Scientist: What surface does the binder cover on our target, the dinitrogenase iron-molybdenum cofactor biosynthesis protein from Desulfobacterales? Here are the sequences.

Target: MKIAVTATGRDITSDLDPRFGRAEYFILVDADSMKYEVVENTQNLNLPQGAGIQAGKTIVENNADVLISGNCGPKAFKVLTSAGVKVVVGPRGRVIDAVEKYKNGELTVTDAANVDGHWV

Starting binder, an 80-residue minibinder: SEEEEEFIKEVEKLVKEEGLEKYKKAIILVLIFAREFPLTKSQYKELRNILRQAKKNKKTPKELFFEILEFFKKVEKEQQ

Predicted starting complex, target first:
Amino acid sequence: MKIAVTATGRDITSDLDPRFGRAEYFILVDADSMKYEVVENTQNLNLPQGAGIQAGKTIVENNADVLISGNCGPKAFKVLTSAGVKVVVGPRGRVIDAVEKYKNGELTVTDAANVDGHWV
Amino acid sequence: SEEEEEFIKEVEKLVKEEGLEKYKKAIILVLIFAREFPLTKSQYKELRNILRQAKKNKKTPKELFFEILEFFKKVEKEQQ
């Protein structure tokens, strides 16, 4: 299981970035081994429209099963859920702590009804 | 819009006629985003053609999903 987390730095001990489409980095953690890799998202942060769609594509391209982010906009959410990626919004703190909470069943997957009530 | 509703009906018909059930994720993305973006008639035609040609071009489900994403990224930029 691969868990993607928005991050302000390149280390798994970095703070979670509350933004999804404009997060500086995505940290991709293998939940079994806790090995991780870093994907830069900084080139997509300029004020252009489409940051959410592009960030969603990046997550899907990297084969993430789960996204953990402080926030996630409606277009990004729709891309991710269309691809079958589970989305968790709201966590704060450090990347590694969010991953551990998810593995322990302490985080709730965001329901499509909580973001947009139209797609089941 | 009337054009949006006609397009949605055409996609549903096309899925059945061309046997596009394996592309479910891409079809869901099309249906969701066609309502999100006001598309021109030319853009609707381009999107229909992408779907019609997917099986003939032997695209995998993942390849079609990314092609649809790129289509909507282009649409979003053009509406700036």
């Amino acid at each position: 299981m691969k868990i993607a987390v928005t991050a302000t730095g390149r280390d798994i001990t970095s703070d979670l970035d509350p933004r999804f489409g404009r997060a500086e980095y995505f940290i991709l953690v293998d939940a079994d081994s806790m090995k991780y890799e870093v994907v830069e998202n900084t080139q997509n942060l300029n004020l252009p429209q489409g940051a959410g769609i592009q960030a969603g594509k990046t997550i899907v391209e990297n084969n993430a099963d789960v996204l953990i982010s402080g926030n996630c906009g409606p277009k990004a959410f729709k891309v991710l859920t269309s691809a079958g990626v589970k989305v968790v919004v709201g966590p704060r703190g450090r990347v590694i702590d969010a991953v551990e909470k998810y593995k322990n069943g302490e985080l709730t997957v965001t329901d499509a009804a909580n973001v947009d009530g139209h797609w089941v | 819009s009337e054009e949006e509703e006609e397009f949605i009906k055409e996609v549903e018909k096309l899925v059945k006629e061309e046997g596009l059930e394996k592309y479910k994720k891409a079809i869901i993305l099309v249906l969701i985003f066609a309502r999100e973006f006001p598309l021109t008639k030319s853009q609707y035609k381009e999107l229909r053609n992408i779907l019609r040609q997917a099986k003939k071009n032997k695209k995998t489900p993942k390849e079609l999903f990314f092609e649809i994403l790129e289509f909507f990224k282009k649409v979003e930029k053009e509406q700036q």

Colleague: It covers two helical stretches of the target, where I53, V60, V79 and A83 lie among the charged K57, E61, K75 and K78, plus a nearby loop. The binder mainly presents its second and fourth helices. All structures and binding changes here come from computation, not experiment.

Scientist: What does L69A do, in the binder's fourth helix?

Colleague: It is predicted to impair binding severely. L69 rests against target K57 and V79, and alanine leaves no reliable model of the complex. The short side chain probably opens a hole in the interface.

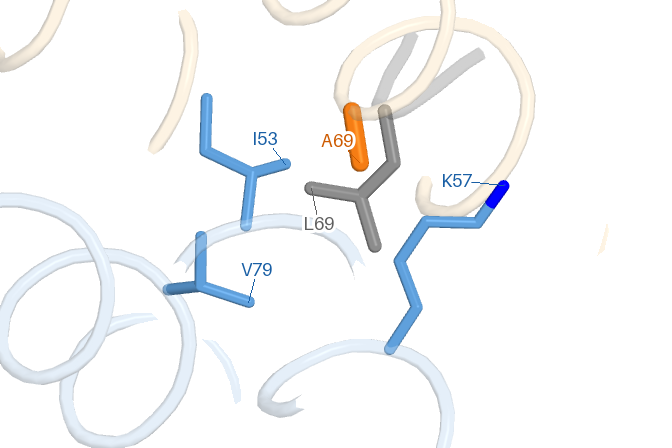
L69A near target I53, K57 and V79, with the old side chain gray, the new one orange and target residues blue. The close-ups each come from a single predicted structure, whose polar contacts are dashed; the text counts only contacts that most of the models share.

Scientist: And E76V, further along that helix?

Colleague: The predicted effect is negative. Glutamate forms a salt bridge with target K75, whereas valine has no charge to offer and only grazes Q49, G50, I53 and K75.

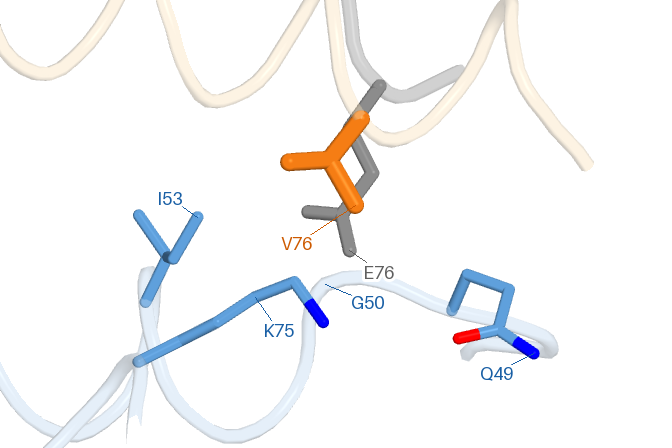
E76V with target Q49, G50, I53 and K75.

Scientist: What about E70D, also in the fourth helix?

Colleague: Predicted binding is essentially unchanged. The shorter acid still makes the salt bridge to target K57. The starting design remains the running best.

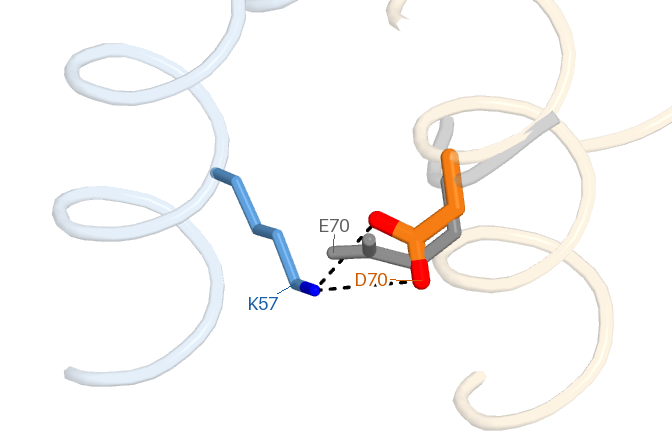
E70D with target K57.

Scientist: How does F33L fare, in the second helix?

Colleague: This mutant is predicted to bind more weakly. The ring lies against target I53, K75, K78 and V79, while leucine just brushes V79. Binder Q80 gains contact with target P48, but binder K73 loses target I53.

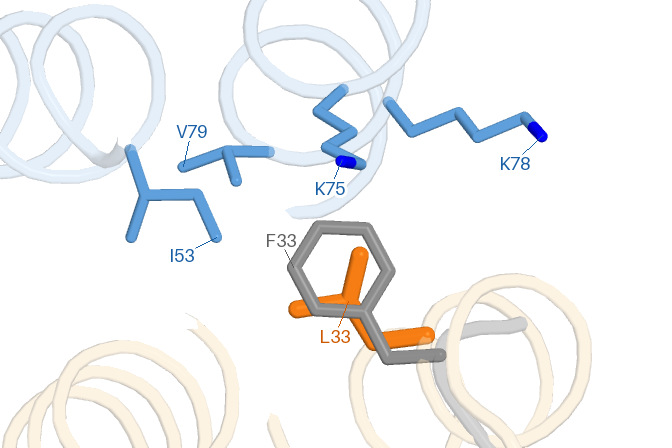
F33L with target I53, K75, K78 and V79.

Scientist: And K62Y, in the fourth helix?

Colleague: It is inferior by the score. Lysine hydrogen-bonds to target N63, and tyrosine trades that for glancing contact with V60 and E61, apparently a poor exchange.

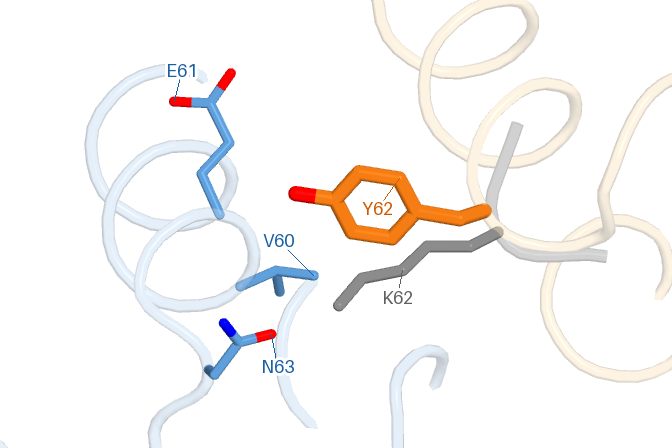
K62Y with target V60, E61 and N63.

Scientist: What happens with I32G, in the second helix?

Colleague: It is predicted to improve binding and becomes the running best. Isoleucine leans on target K78, which glycine hardly reaches, and binder E36 loses its salt bridge to that lysine. These losses don't explain the gain. Glycine usually destabilizes helices, though removing bulk might let the surfaces settle differently.

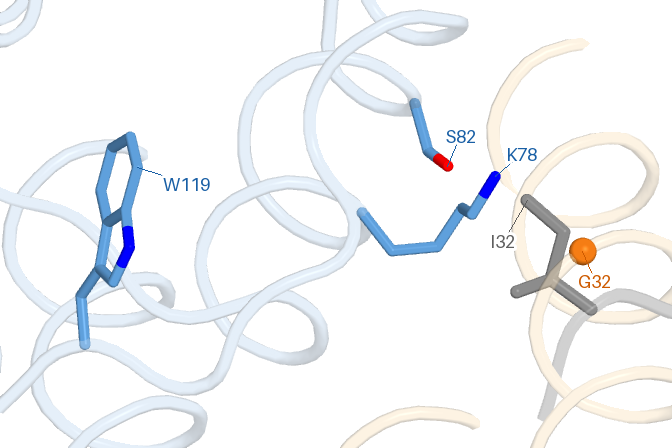
I32G with target K78, S82 and W119.

Scientist: With G32 carried forward, what about F66L in the fourth helix?

Colleague: The prediction hardly moves. Leucine keeps the ring's contacts with target V60 and E61 but gives up K57, against which binder E70 now nestles. The ring seems dispensable.

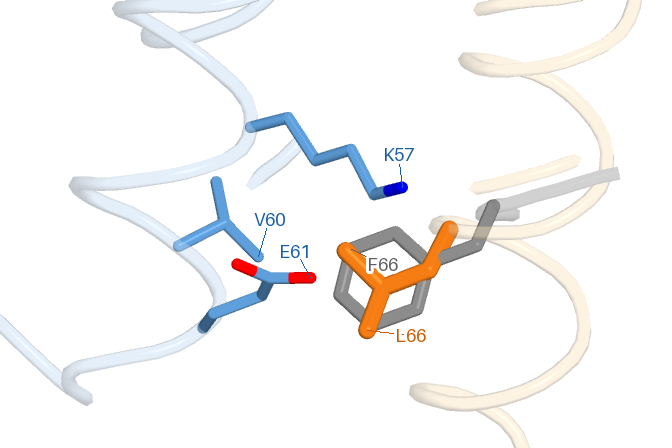
F66L with target K57, V60 and E61.

Scientist: And K25R, in the second helix?

Colleague: The two are about level by the score. Both long, basic side chains touch target A83 and hydrogen-bond to its backbone. Arginine also meets S82, without evident benefit.

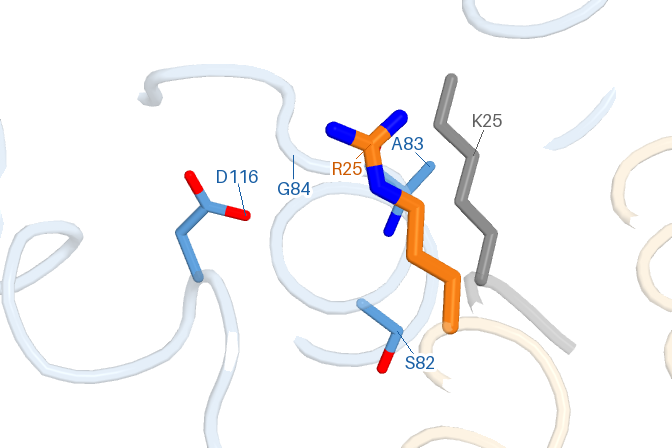
K25R with target S82, A83, G84 and D116.

Scientist: What does L29R do, a turn further on?

Colleague: It is predicted to diminish binding sharply. Leucine sits against target V79 and S82, while arginine yields no trustworthy binding arrangement. A long, charged group is probably hard to accommodate at this hydrophobic contact.

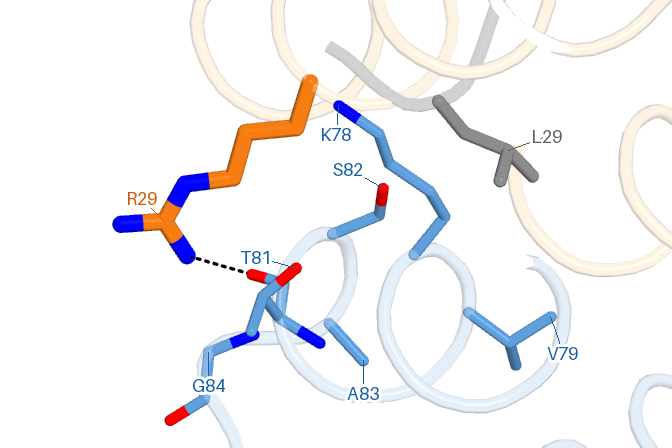
L29R with target K78, V79, S82 and A83.

Scientist: How about F65M, in the fourth helix?

Colleague: The predicted effect is strongly negative. Phenylalanine covers target S82 and A83, but methionine retains only A83. Binder K25 also loses its hydrogen bond to the A83 backbone, although binder E36 regains its bridge to target K78. A flexible chain may be a poor substitute for a flat ring here.

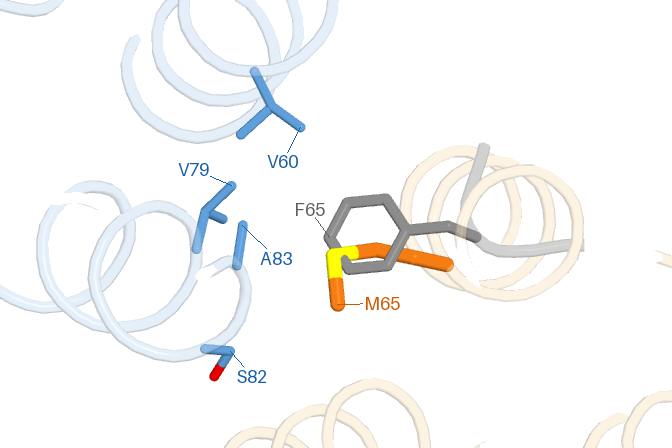
F65M with target V60, V79, S82 and A83.

Scientist: And F33Y?

Colleague: That mutant is predicted to bind far more weakly. Tyrosine keeps target K75 but loses I53, K78 and V79, suggesting that the added hydroxyl doesn't fit. Binder E36 recovers its bridge to target K78, and binder E76 shifts from target Q49 to I53, but neither makes up for it.

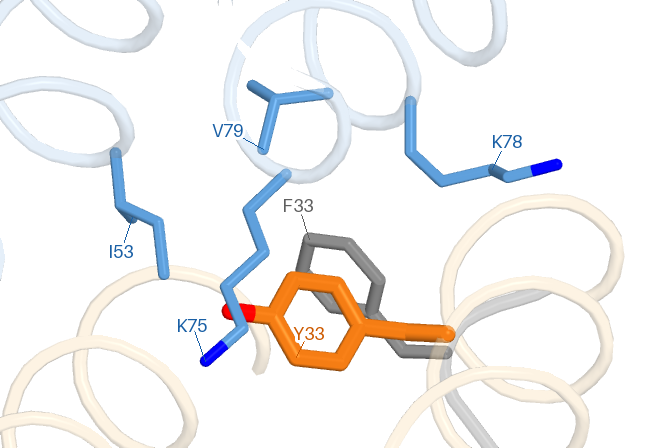
F33Y with target I53, K75, K78 and V79.

Scientist: What comes of L69I?

Colleague: Predicted binding stays much the same. Isoleucine holds on to target K57, though not V79. Set beside the alanine result, this suggests that hydrophobic bulk matters more than exact shape.

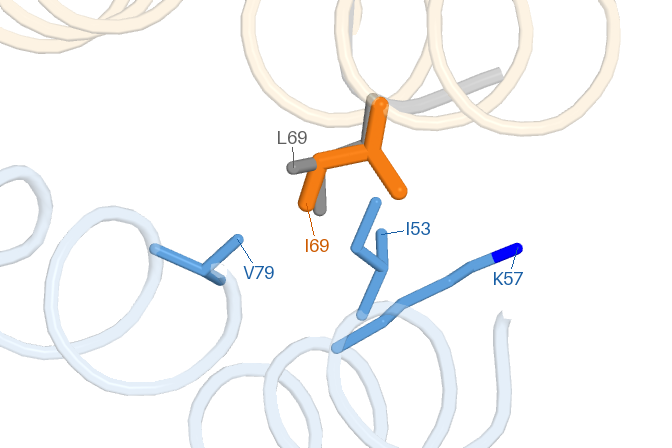
L69I with target I53, K57 and V79.

Scientist: And E76S?

Colleague: The swap is predicted to impair binding. Glutamate touches target Q49 and K75 and pairs with the lysine's charge. Serine offers only a hydrogen bond to K75, and binder K73 slips off target I53. As with valine, the missing charge is a likely cause.

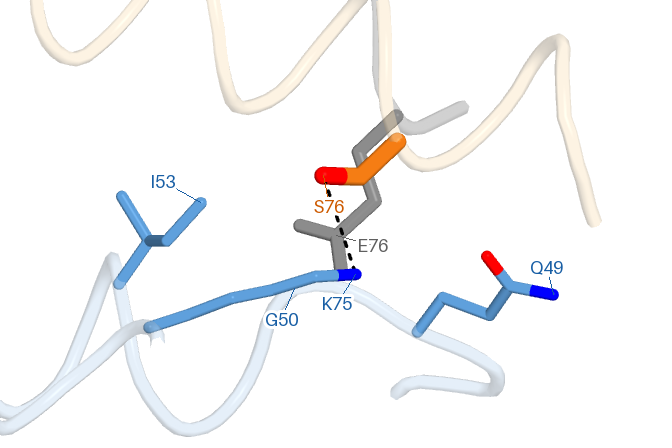
E76S with target Q49, G50, I53 and K75.

Scientist: What does F33L do with G32 beside it?

Colleague: Here it is predicted to boost binding, making I32G+F33L the running best. Leucine gives up the ring's contacts with target I53 and K78 but sits properly against K75 and V79, and binder E36 gains contact with target K75. Only position 32 differs from the earlier F33L mutant, so perhaps glycine gives leucine room to seat itself.

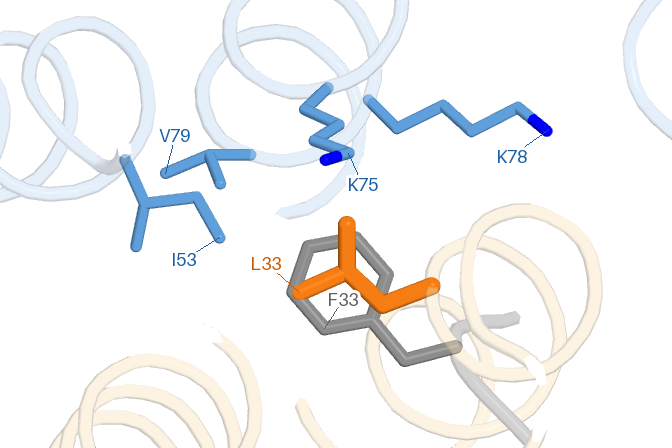
F33L with target I53, K75, K78 and V79.

Scientist: How does F37I fare, in the loop after the second helix?

Colleague: It is superior by the score and joins the running best. Phenylalanine touches target I53 and K75, isoleucine only K75, and binder E76 loses a hydrogen bond to the backbone of target G50. The contacts leave this gain unexplained.

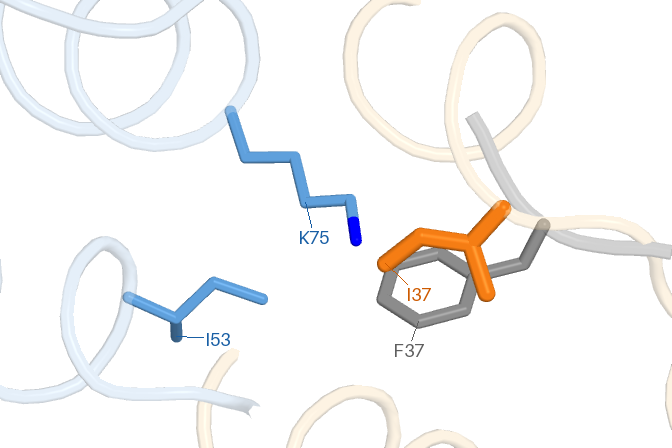
F37I with target I53 and K75.

Scientist: And K24S, in the second helix?

Colleague: The predicted effect is negligible. Neither lysine nor serine makes lasting contact with the target.

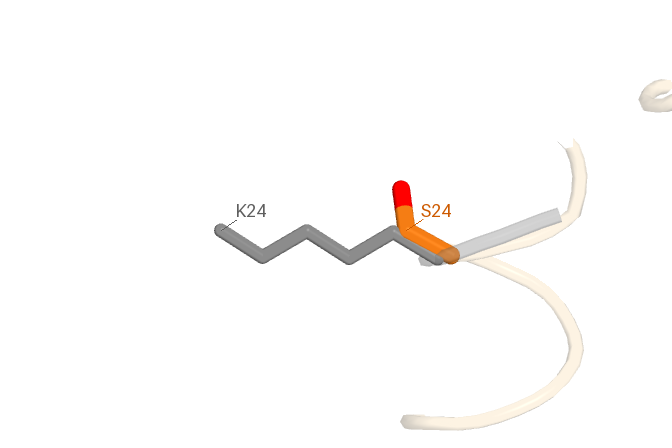
K24S, with no target residue close enough to be drawn.

Scientist: What about F66Y?

Colleague: It makes little difference to predicted binding. Either ring lies against target K57, V60 and E61. A new hydrogen bond from the backbone of binder G32 to target K78 brings no clear advantage.

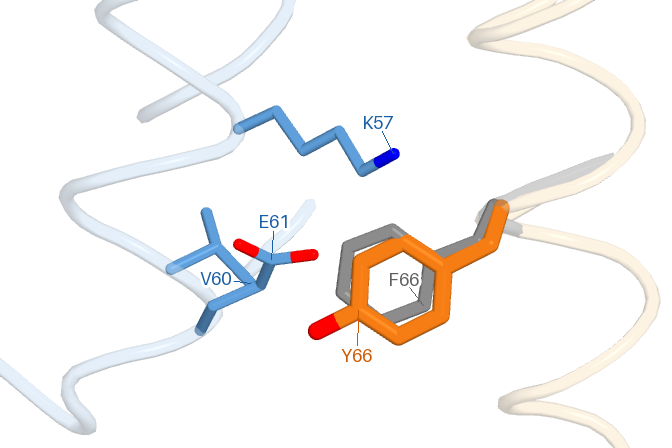
F66Y with target K57, V60 and E61.

Scientist: And L33V?

Colleague: Valine is predicted to diminish binding. Leucine rests on target K75 and V79, whereas valine only skims those two, I53 and K78. Binder E36 also loses contact with target K78. Valine is probably too short to fill the site.

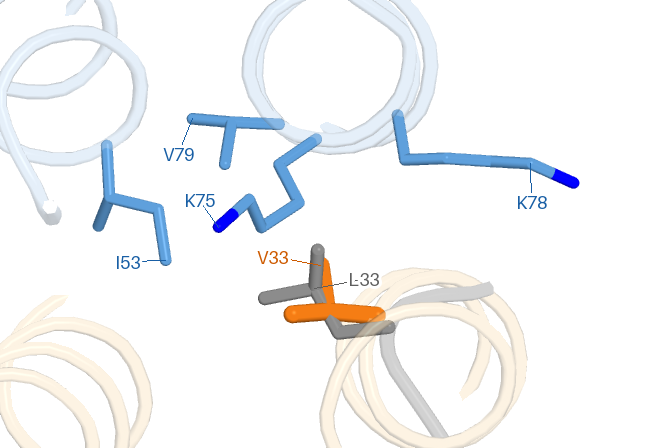
L33V with target I53, K75, K78 and V79.

Scientist: What does F65Y do?

Colleague: It roughly ties with the running best by the score and isn't kept. Phenylalanine touches target V60, S82 and A83. Tyrosine retains S82 and hydrogen-bonds to it and to the V79 backbone, while binder L33 gains target I53. The new bonds may offset the lost nonpolar contact, and unlike methionine, tyrosine preserves the ring.

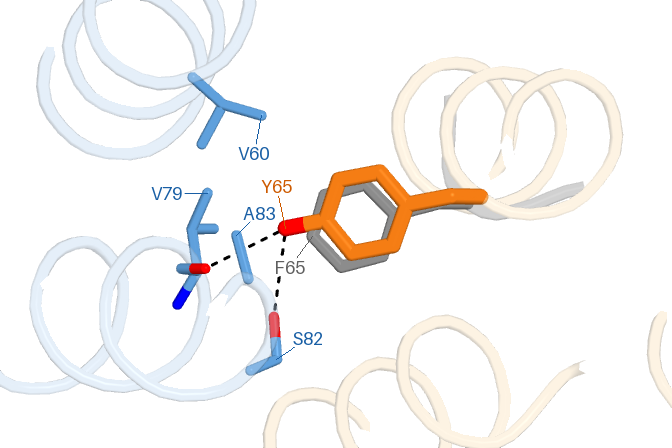
F65Y with target V60, V79, S82 and A83.

Scientist: Which design is best overall?

Colleague: I32G+F33L+F37I, which is predicted to bind far more tightly than the start, with a confidently modelled interface.

Final binder: SEEEEEFIKEVEKLVKEEGLEKYKKAIILVLGLAREIPLTKSQYKELRNILRQAKKNKKTPKELFFEILEFFKKVEKEQQ

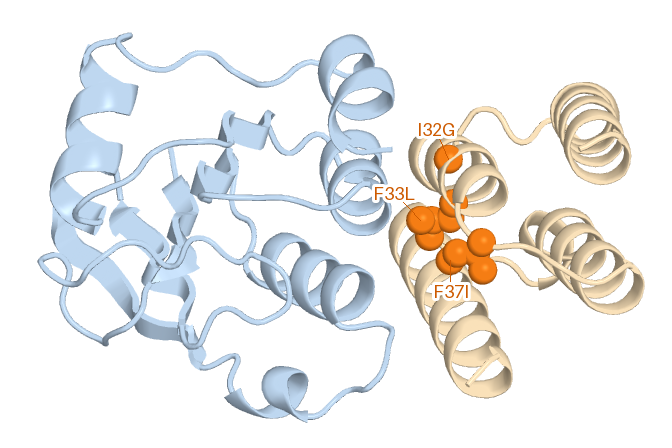
The whole final complex, with the target pale blue, the binder pale orange and the side chains that differ from the start as orange spheres.

Scientist: So what does this target want from a binder?

Colleague: The predictions favor a hydrophobic center around target V79, S82 and A83: leucine at binder position 29, leucine or isoleucine at 69, and an aromatic ring at 65. Near target K75 and K78, they favor trimmed side chains, with glycine at 32, leucine at 33 once that glycine is present, and isoleucine at 37.

Around this center, they favor glutamate at binder position 76 for target K75 and lysine over tyrosine at 62. Either acid serves at 70 for target K57, as does either lysine or arginine at 25 for the backbone of target A83. Binder positions 24 and 66 tolerate the swaps tried.

They argue against arginine at 29, alanine at 69, methionine at 65, tyrosine or valine at 33, and removing the charge at 76.